# An antibody Fv against transcriptional coactivator p15

The binder covers a helical surface of the Clostridia transcriptional coactivator p15 (PC4), where glutamates and arginines surround a small hydrophobic patch.

Target sequence: MITINKSGNEQLRIQSGTYKGIEYIDIRVYYYNAAQQEWKPSRKGVAFKRELLLEVVRALEQVAGEHKQQAS

Starting Fv: VH: EVQLVESGGGLVQPGGSLRLSCAASEFTVSSHAMSWVRQAPGKGLEWVSVIYPSGSTYYADSVKGRFTISRDSSKNTLYLQMNSLRAEDTAVYYCAREDENLAFDYWGQGTLVTVSS VL: DIQMTQPPSPLFASVGDRVTITCRASQSIRNYLAWYQQKPGKAPKLLIYKASNLESGVPSRFSGSGSETEFTLTISSLQPDDFATYYCQQYRITSLTFGQGTKVEIK

Predicted starting complex, target first:
Amino acid sequence: MITINKSGNEQLRIQSGTYKGIEYIDIRVYYYNAAQQEWKPSRKGVAFKRELLLEVVRALEQVAGEHKQQAS
Amino acid sequence: EVQLVESGGGLVQPGGSLRLSCAASEFTVSSHAMSWVRQAPGKGLEWVSVIYPSGSTYYADSVKGRFTISRDSSKNTLYLQMNSLRAEDTAVYYCAREDENLAFDYWGQGTLVTVSS
Amino acid sequence: DIQMTQPPSPLFASVGDRVTITCRASQSIRNYLAWYQQKPGKAPKLLIYKASNLESGVPSRFSGSGSETEFTLTISSLQPDDFATYYCQQYRITSLTFGQGTKVEIK
């Protein structure tokens, strides 16, 4: 699991899991519940089959390159 | 072991069409990104097209609108439909598999396409 | 598209030489670089992935280095089996472009 701080009360969590024999990647906003003193998943997120991961990574890299090209 | 076997190459006139096939064994073609890569005689490697597990397809600018990559999961086979062929399309055509962390880890032996009048 | 540039061919060398082949990208490819070896009449063979990782079964005399835009393939002591053409390839983004190739020939 990889955690990226989004704000004081929110984290972006990236993790893999298995459901019914299929491996998934989940990218989700977690929020800190002060009353329960624990991080909880929100409805804001996506999950996709691991077989899509290569295409997703390349899409993110493409977006990163387009921003850099536009700025130069 | 993983094997990729290309077929369908041959001699064709400019403006003609060919369909290349790549039969895969020991893995499911629809579970990997699959590409066509070509090499003109005496020249370097040129990426042509990819199909991702999602079904999304992408093409080099030199072949956009003329070539179509596809697959048939029931036959575990990758295809390249080549239309409006030009002399510059003359090449050995390889199919290649990508691993998530490795680039092209397996290649076929290639099939020669010659576009000549 | 990301342009990949290799030095002009051929590169002349003798058995036992330390051979260095460079590859430059027109923009950052982080470490998404592969090196391939190709002999006449054969399909390319993967040597190096992620710029510096040796593919299984590749002799330890091969090594890769670099990141971002500048990359190097090194053969520490050239062997007779190493006379071939070497290609770099970026795989950071789709349009998976190759360098022009560097042919290593006997001096």
């Amino acid at each position: 699991m990889i955690t990226i701080n989004k704000s004081g009360n929110e984290q972006l969590r990236i993790q893999s899991g298995t459901y019914k024999g299929i491996e998934y990647i989940d990218i989700r906003v977690y929020y800190y519940n002060a009353a329960q003193q624990e991080w909880k998943p929100s409805r804001k997120g996506v999950a996709f089959k691991r077989e899509l991961l290569l295409e997703v990574v390349r899409a993110l890299e493409q977006v990163a390159g387009e921003h850099k090209q536009q700025a130069s | 072991e993983v094997q990729l076997v290309e077929s369908g190459g041959g001699l064709v006139q400019p403006g003609g069409s060919l369909r290349l096939s790549c039969a895969a064994s020991e893995f499911t073609v629809s579970s990997h990104a699959m590409s066509w890569v070509r090499q003109a005689p005496g020249k370097g490697l040129e990426w042509v097209s990819v199909i991702y597990p999602s079904g999304s397809t992408y093409y080099a600018d030199s072949v956009k609108g003329r070539f179509t990559i596809s697959r048939d999961s029931s036959k575990n086979t990758l295809y390249l439909q080549m239309n409006s062929l030009r002399a510059e399309d003359t090449a050995v055509y390889y199919c290649a598999r990508e691993d998530e962390n490795l680039a092209f880890d397996y290649w076929g032996q290639g099939t020669l396409v010659t576009v000549s009048s | 598209d990301i342009q990949m540039t290799q030095p002009p061919s051929p590169l002349f060398a003798s058995v036992g030489d330390r051979v260095t082949i460079t590859c430059r990208a027109s923009q950052s490819i982080r470490n998404y670089l592969a090196w391939y070896q190709q002999k006449p009449g054969k399909a390319p063979k993967l040597l190096i992935y992620k710029a510096s990782n040796l593919e299984s079964g590749v002799p330890s005399r091969f090594s890769g280095s670099g990141s971002e835009t500048e990359f190097t393939l090194t053969i520490s002591s050239l062997q007779p089996d190493d006379f071939a053409t070497y290609y770099c390839q970026q795989y950071r983004i789709t349009s998976l472009t190759f360098g022009q190739g560097t042919k290593v020939e006997i001096k």

All structures are computed, and every binding outcome is a prediction from a modeled interface, not a measurement. Antibody residues are marked HC or LC and numbered sequentially along each chain; unmarked residues are the target's. Each design is compared with its parent, the best so far.

## 1. LC Gln27Ile

LC Gln27Ile is predicted to leave binding unchanged. This CDR-L1 glutamine only grazes Gly65 and Gln69, and isoleucine finds no lasting contact. LC Ile93 also loses its packing against Gln62, apparently at little cost. The parent stays.

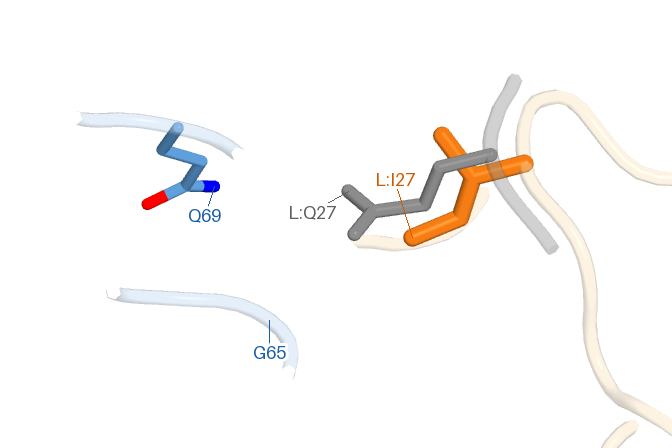
LC Gln27Ile near Gly65 and Gln69, with the old side chain gray, the new one orange and target residues blue. These views use one predicted model apiece and draw its polar contacts as dashes; some don't hold up in repeat predictions, and the text doesn't count them.

## 2. LC Arg92Gln

Carrying LC Arg92Gln, the modeled complex appears less stable than the parent. The CDR-L3 arginine packs against Glu61 and forms a salt bridge with it. The variant cannot be placed reliably, plausibly because neutral glutamine cannot replace that charge pairing.

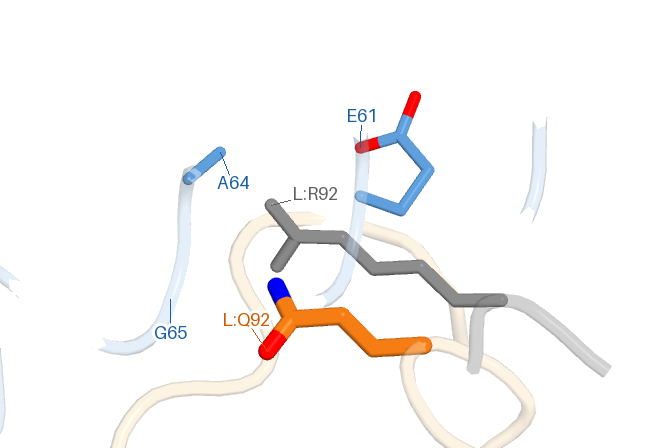
LC Arg92Gln with Glu61, Ala64 and Gly65.

## 3. HC Ser56Val + LC Ile93Leu

HC Ser56Val + LC Ile93Leu probably impairs predicted binding. Valine lacks the hydroxyl that hydrogen-bonds to Glu55 from CDR-H2, while leucine reshapes a side chain lying against Glu61 and Gln62. The pose becomes uncertain, and either change could be responsible.

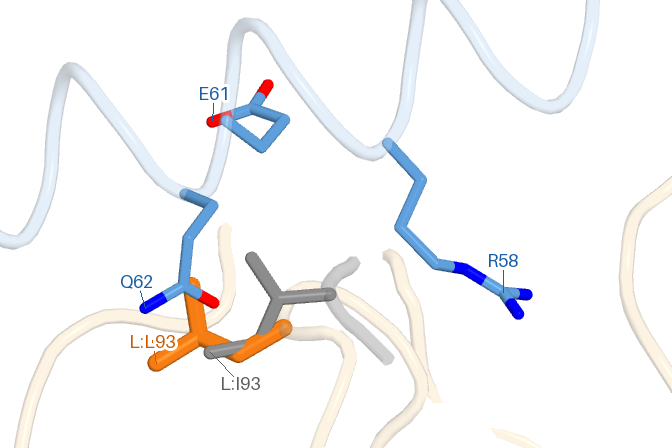
LC Ile93Leu with Arg58, Glu61 and Gln62.

## 4. LC Arg30Asn + LC Tyr32Met

Following LC Arg30Asn + LC Tyr32Met, the Fv is expected to bind less tightly. Both original CDR-L1 residues pack against Glu61, the arginine adding a salt bridge and the tyrosine a hydrogen bond. No dependable pose emerges, perhaps because that carboxylate loses two partners at once.

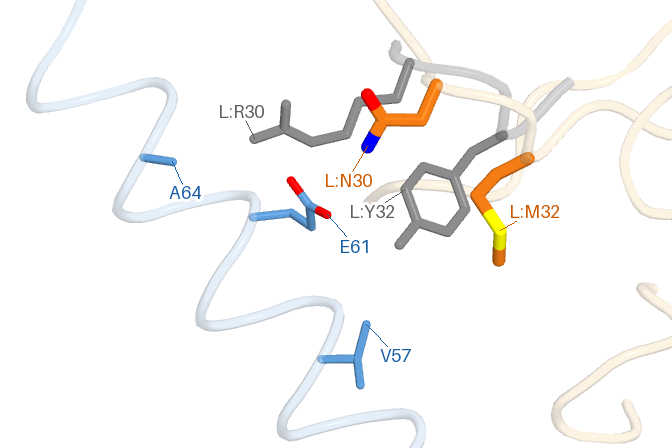
LC Arg30Asn + LC Tyr32Met with Val57, Glu61 and Ala64.

## 5. HC Pro53Ala + HC Leu102Phe

HC Pro53Ala + HC Leu102Phe is predicted to strengthen binding. Alanine rests against Glu51 as proline did. In CDR-H3, where leucine had no stable contact, phenylalanine packs against Leu54 and Val57, and a backbone hydrogen bond to Arg58 appears. Covering the hydrophobic patch is an attractive explanation, though neither change is tested alone. This becomes the parent.

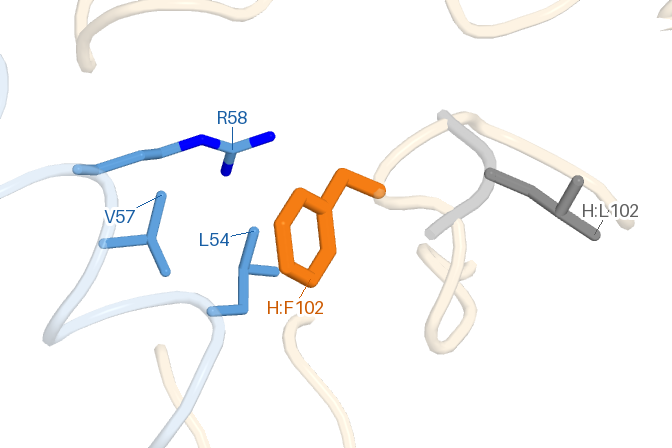
HC Leu102Phe with Leu54, Val57 and Arg58, the old binder laid onto the new pose.

## 6. HC Ser56Gln + LC Ile93Gly

With HC Ser56Gln + LC Ile93Gly, the computed complex appears far less stable, and its pose is unresolved. Glutamine may be too long to reproduce serine's hydrogen bond to Glu55, while glycine removes the side chain packed against Glu61 and may loosen CDR-L3.

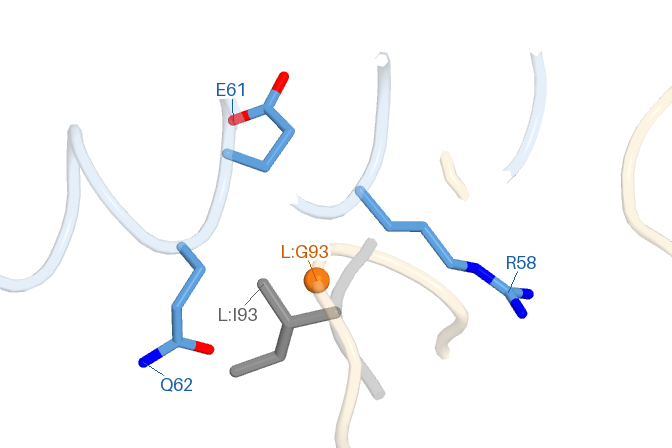
LC Ile93Gly with Arg58, Glu61 and Gln62.

## 7. HC Phe102Tyr

HC Phe102Tyr probably makes no difference to predicted binding. The ring still covers Leu54 and Val57, although the backbone hydrogen bond to Arg58 disappears. Either aromatic seems to suit the patch, and the parent keeps phenylalanine.

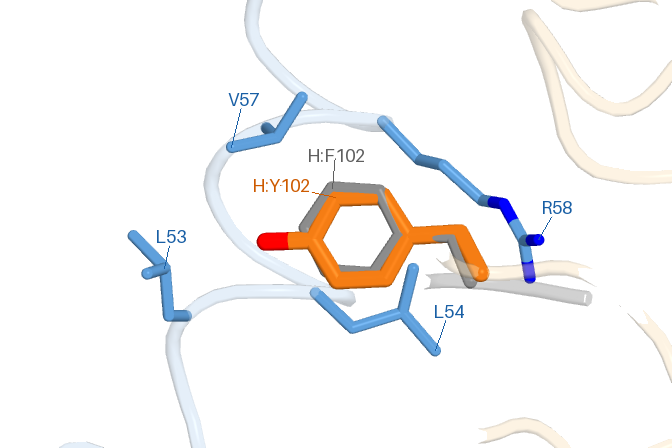
HC Phe102Tyr with Leu53, Leu54, Val57 and Arg58.

## 8. HC Tyr52Asp

After HC Tyr52Asp, the Fv is expected to bind far less tightly. This CDR-H2 tyrosine lies against Leu54 and Glu55 and hydrogen-bonds to Arg58. Aspartate gives no trustworthy pose, likely because it removes the ring and brings negative charge near Glu55.

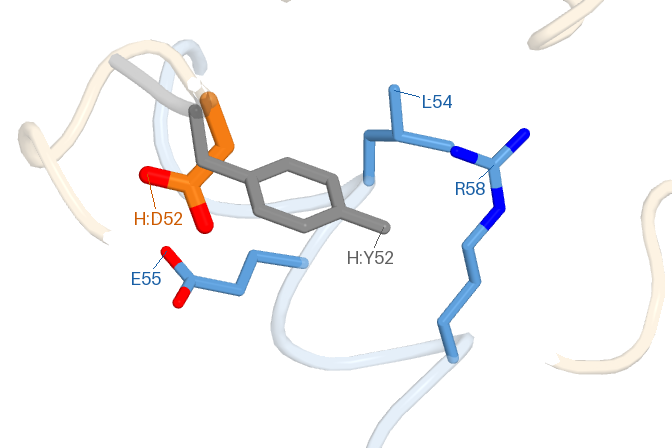
HC Tyr52Asp with Leu54, Glu55 and Arg58, the variant laid onto the parent's pose.

## 9. HC Ser31Ile + HC Ser56Asn

HC Ser31Ile + HC Ser56Asn is predicted to strengthen binding. In CDR-H1, isoleucine packs against Glu51, which serine only brushed. Asparagine preserves the hydrogen bond to Glu55 and adds packing there. Together these may outweigh HC Phe102 losing its Val57 contact and its backbone bond to Arg58. Both changes carry forward.

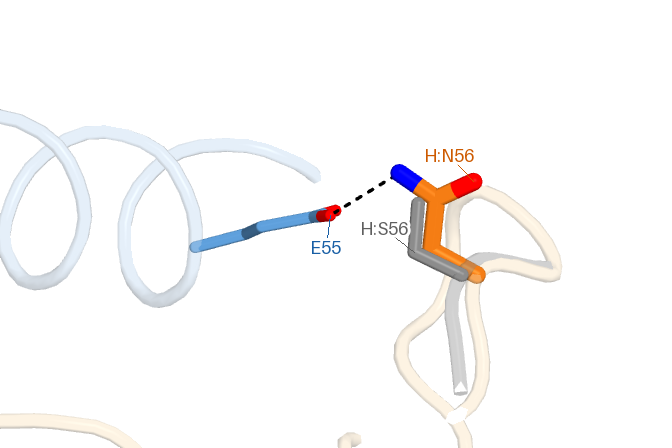
HC Ser56Asn with Glu55.

## 10. HC Ala53Ser

Carrying HC Ala53Ser, the modeled complex appears less stable than the parent. Serine keeps the packing against Glu51 and even adds a hydrogen bond to its backbone, so the contacts do not explain the loss. Taking a hydroxyl out of water may cost more than the bond repays.

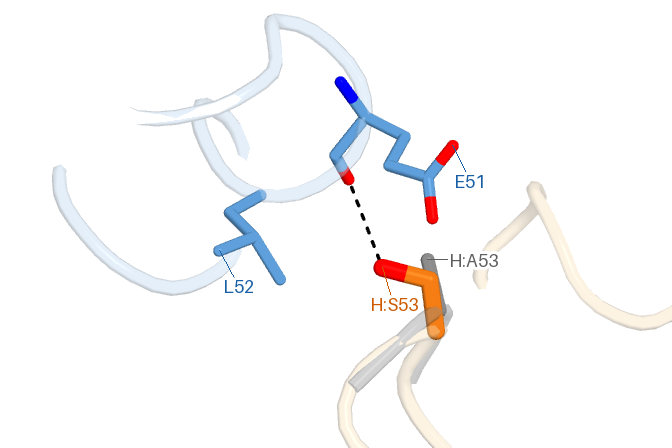
HC Ala53Ser with Glu51 and Leu52.

## 11. HC Ala33Leu + HC Ser54Ala

HC Ala33Leu + HC Ser54Ala probably impairs predicted binding severely, and the pose is ill-defined. Leucine may crowd a spot where alanine just reaches Leu54, while the second change removes a hydroxyl bonded to Glu55. Their effects cannot be separated.

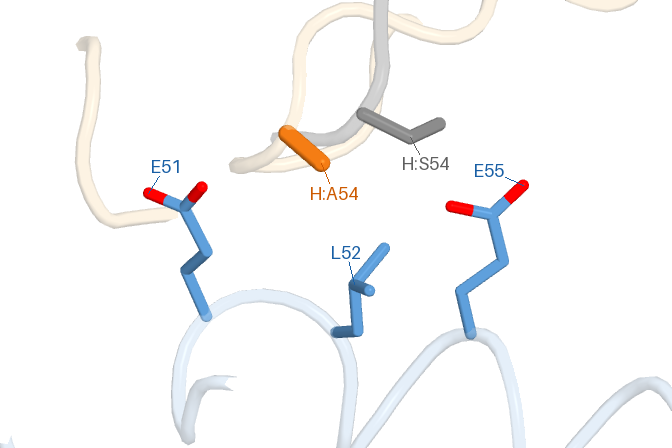
HC Ser54Ala with Glu51, Leu52 and Glu55.

## 12. HC Tyr52Leu + HC Glu100Arg

Following HC Tyr52Leu + HC Glu100Arg, the Fv is expected to bind far less tightly, with no reliable placement. Leucine lacks the ring and hydroxyl that engage Leu54, Glu55 and Arg58. HC Glu100 has no persistent contact in this parent, but it paired with Arg50 at the start, so reversing its charge could also contribute.

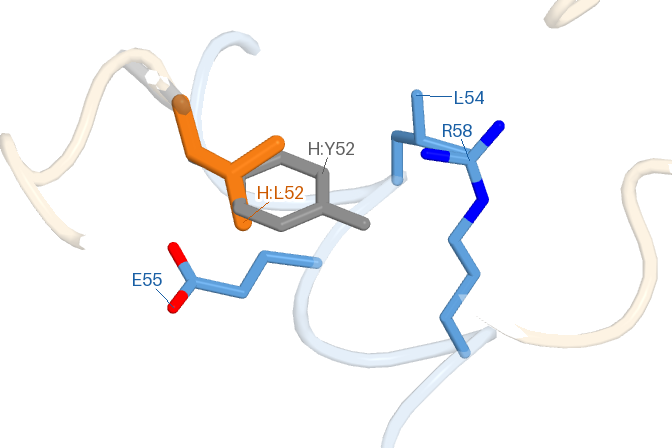
HC Tyr52Leu with Leu54, Glu55 and Arg58.

## 13. HC Ser54Met + LC Arg92Asn

HC Ser54Met + LC Arg92Asn is predicted to weaken binding greatly. The pair removes the groups that hydrogen-bond to Glu55 and form a salt bridge with Glu61. The pose is again uncertain, consistent with earlier losses involving these positions.

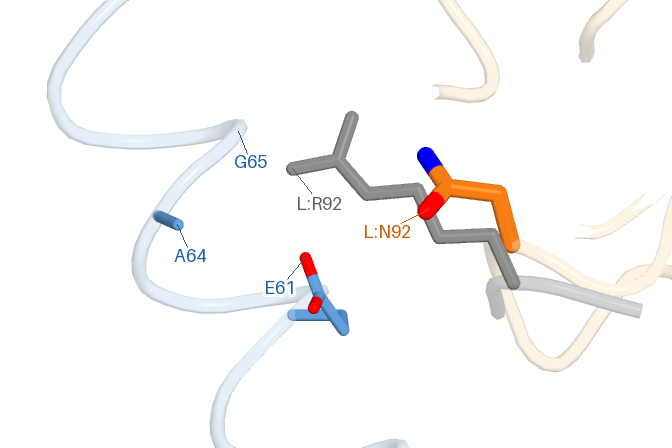
LC Arg92Asn with Glu61, Ala64 and Gly65, the variant laid onto the parent's pose.

## 14. LC Ile93Gln + LC Leu96Phe

With LC Ile93Gln + LC Leu96Phe, the computed complex appears less stable. Glutamine gives up isoleucine's packing against Glu61 and Gln62, while phenylalanine meets Arg58 as leucine did. The lost packing may matter, but so may the bulkier ring.

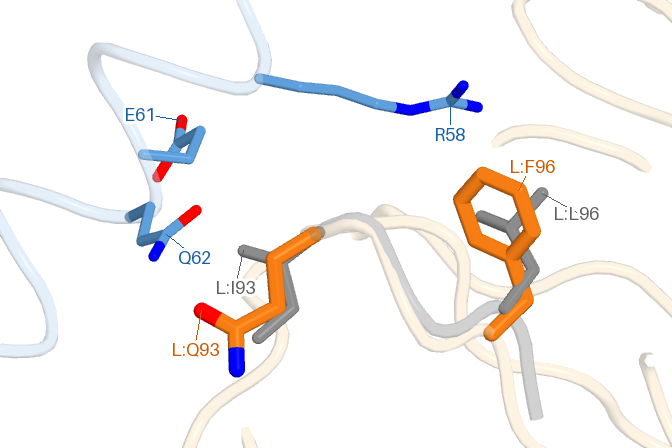
LC Ile93Gln + LC Leu96Phe with Arg58, Glu61 and Gln62.

## 15. LC Tyr91Gly

LC Tyr91Gly probably improves predicted binding. This CDR-L3 position hydrogen-bonds to Arg58 through the backbone, and glycine preserves that bond. HC Glu100 now packs against Arg50 and HC Phe102 regains Val57, though HC Asn56 loses its packing against Glu55. Removing the ring may let CDR-H3 settle closer. The change is kept.

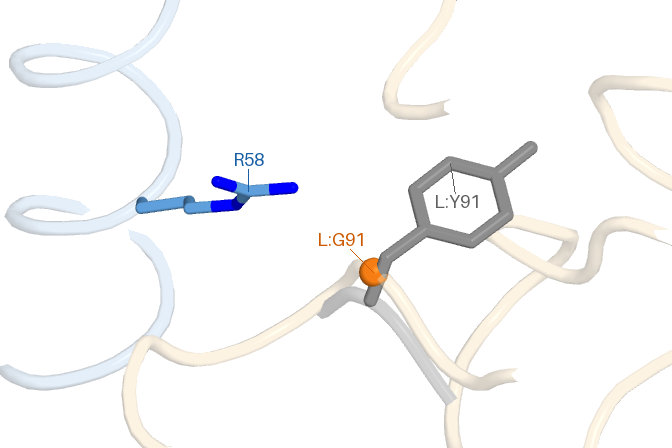
LC Tyr91Gly with Arg58.

## The resulting Fv

Design 15 is the best overall, carrying HC Ser31Ile + HC Pro53Ala + HC Ser56Asn + HC Leu102Phe + LC Tyr91Gly. Its predicted binding is far better than the starting Fv's, with moderate confidence in the modeled interface.

Final sequence: VH: EVQLVESGGGLVQPGGSLRLSCAASEFTVSIHAMSWVRQAPGKGLEWVSVIYASGNTYYADSVKGRFTISRDSSKNTLYLQMNSLRAEDTAVYYCAREDENFAFDYWGQGTLVTVSS VL: DIQMTQPPSPLFASVGDRVTITCRASQSIRNYLAWYQQKPGKAPKLLIYKASNLESGVPSRFSGSGSETEFTLTISSLQPDDFATYYCQQGRITSLTFGQGTKVEIK

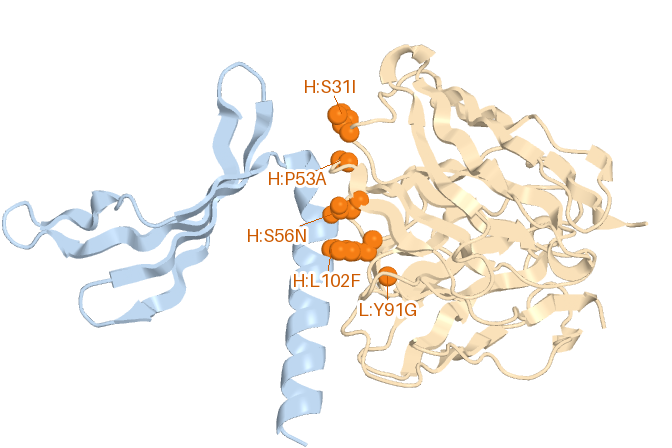
The whole final complex, target pale blue and binder pale orange, with side chains that differ from the start as orange spheres.

## What this target wants

The predictions favor aromatic cover for the hydrophobic patch: HC Tyr52 against Leu54, and phenylalanine or tyrosine at HC 102 against Leu54 and Val57. Glu51 takes nonpolar packing from HC Ile31 and HC Ala53, while Glu55 is served by short hydrogen-bond donors, HC Ser54 and HC Asn56.

The other charges have complementary partners. Glu61 pairs with LC Arg30 and LC Arg92, supported by LC Tyr32, and Arg50 pairs with HC Glu100. Arg58 engages HC Glu98, HC Tyr52, LC Leu96 and the backbone at LC 91, where glycine is favored over tyrosine.

The predictions argue against replacing HC Tyr52, neutralizing LC Arg92 or putting serine at HC 53. Changing HC Ser54, LC Arg30, LC Tyr32 or LC Ile93 also looks risky, though that evidence comes only from paired changes.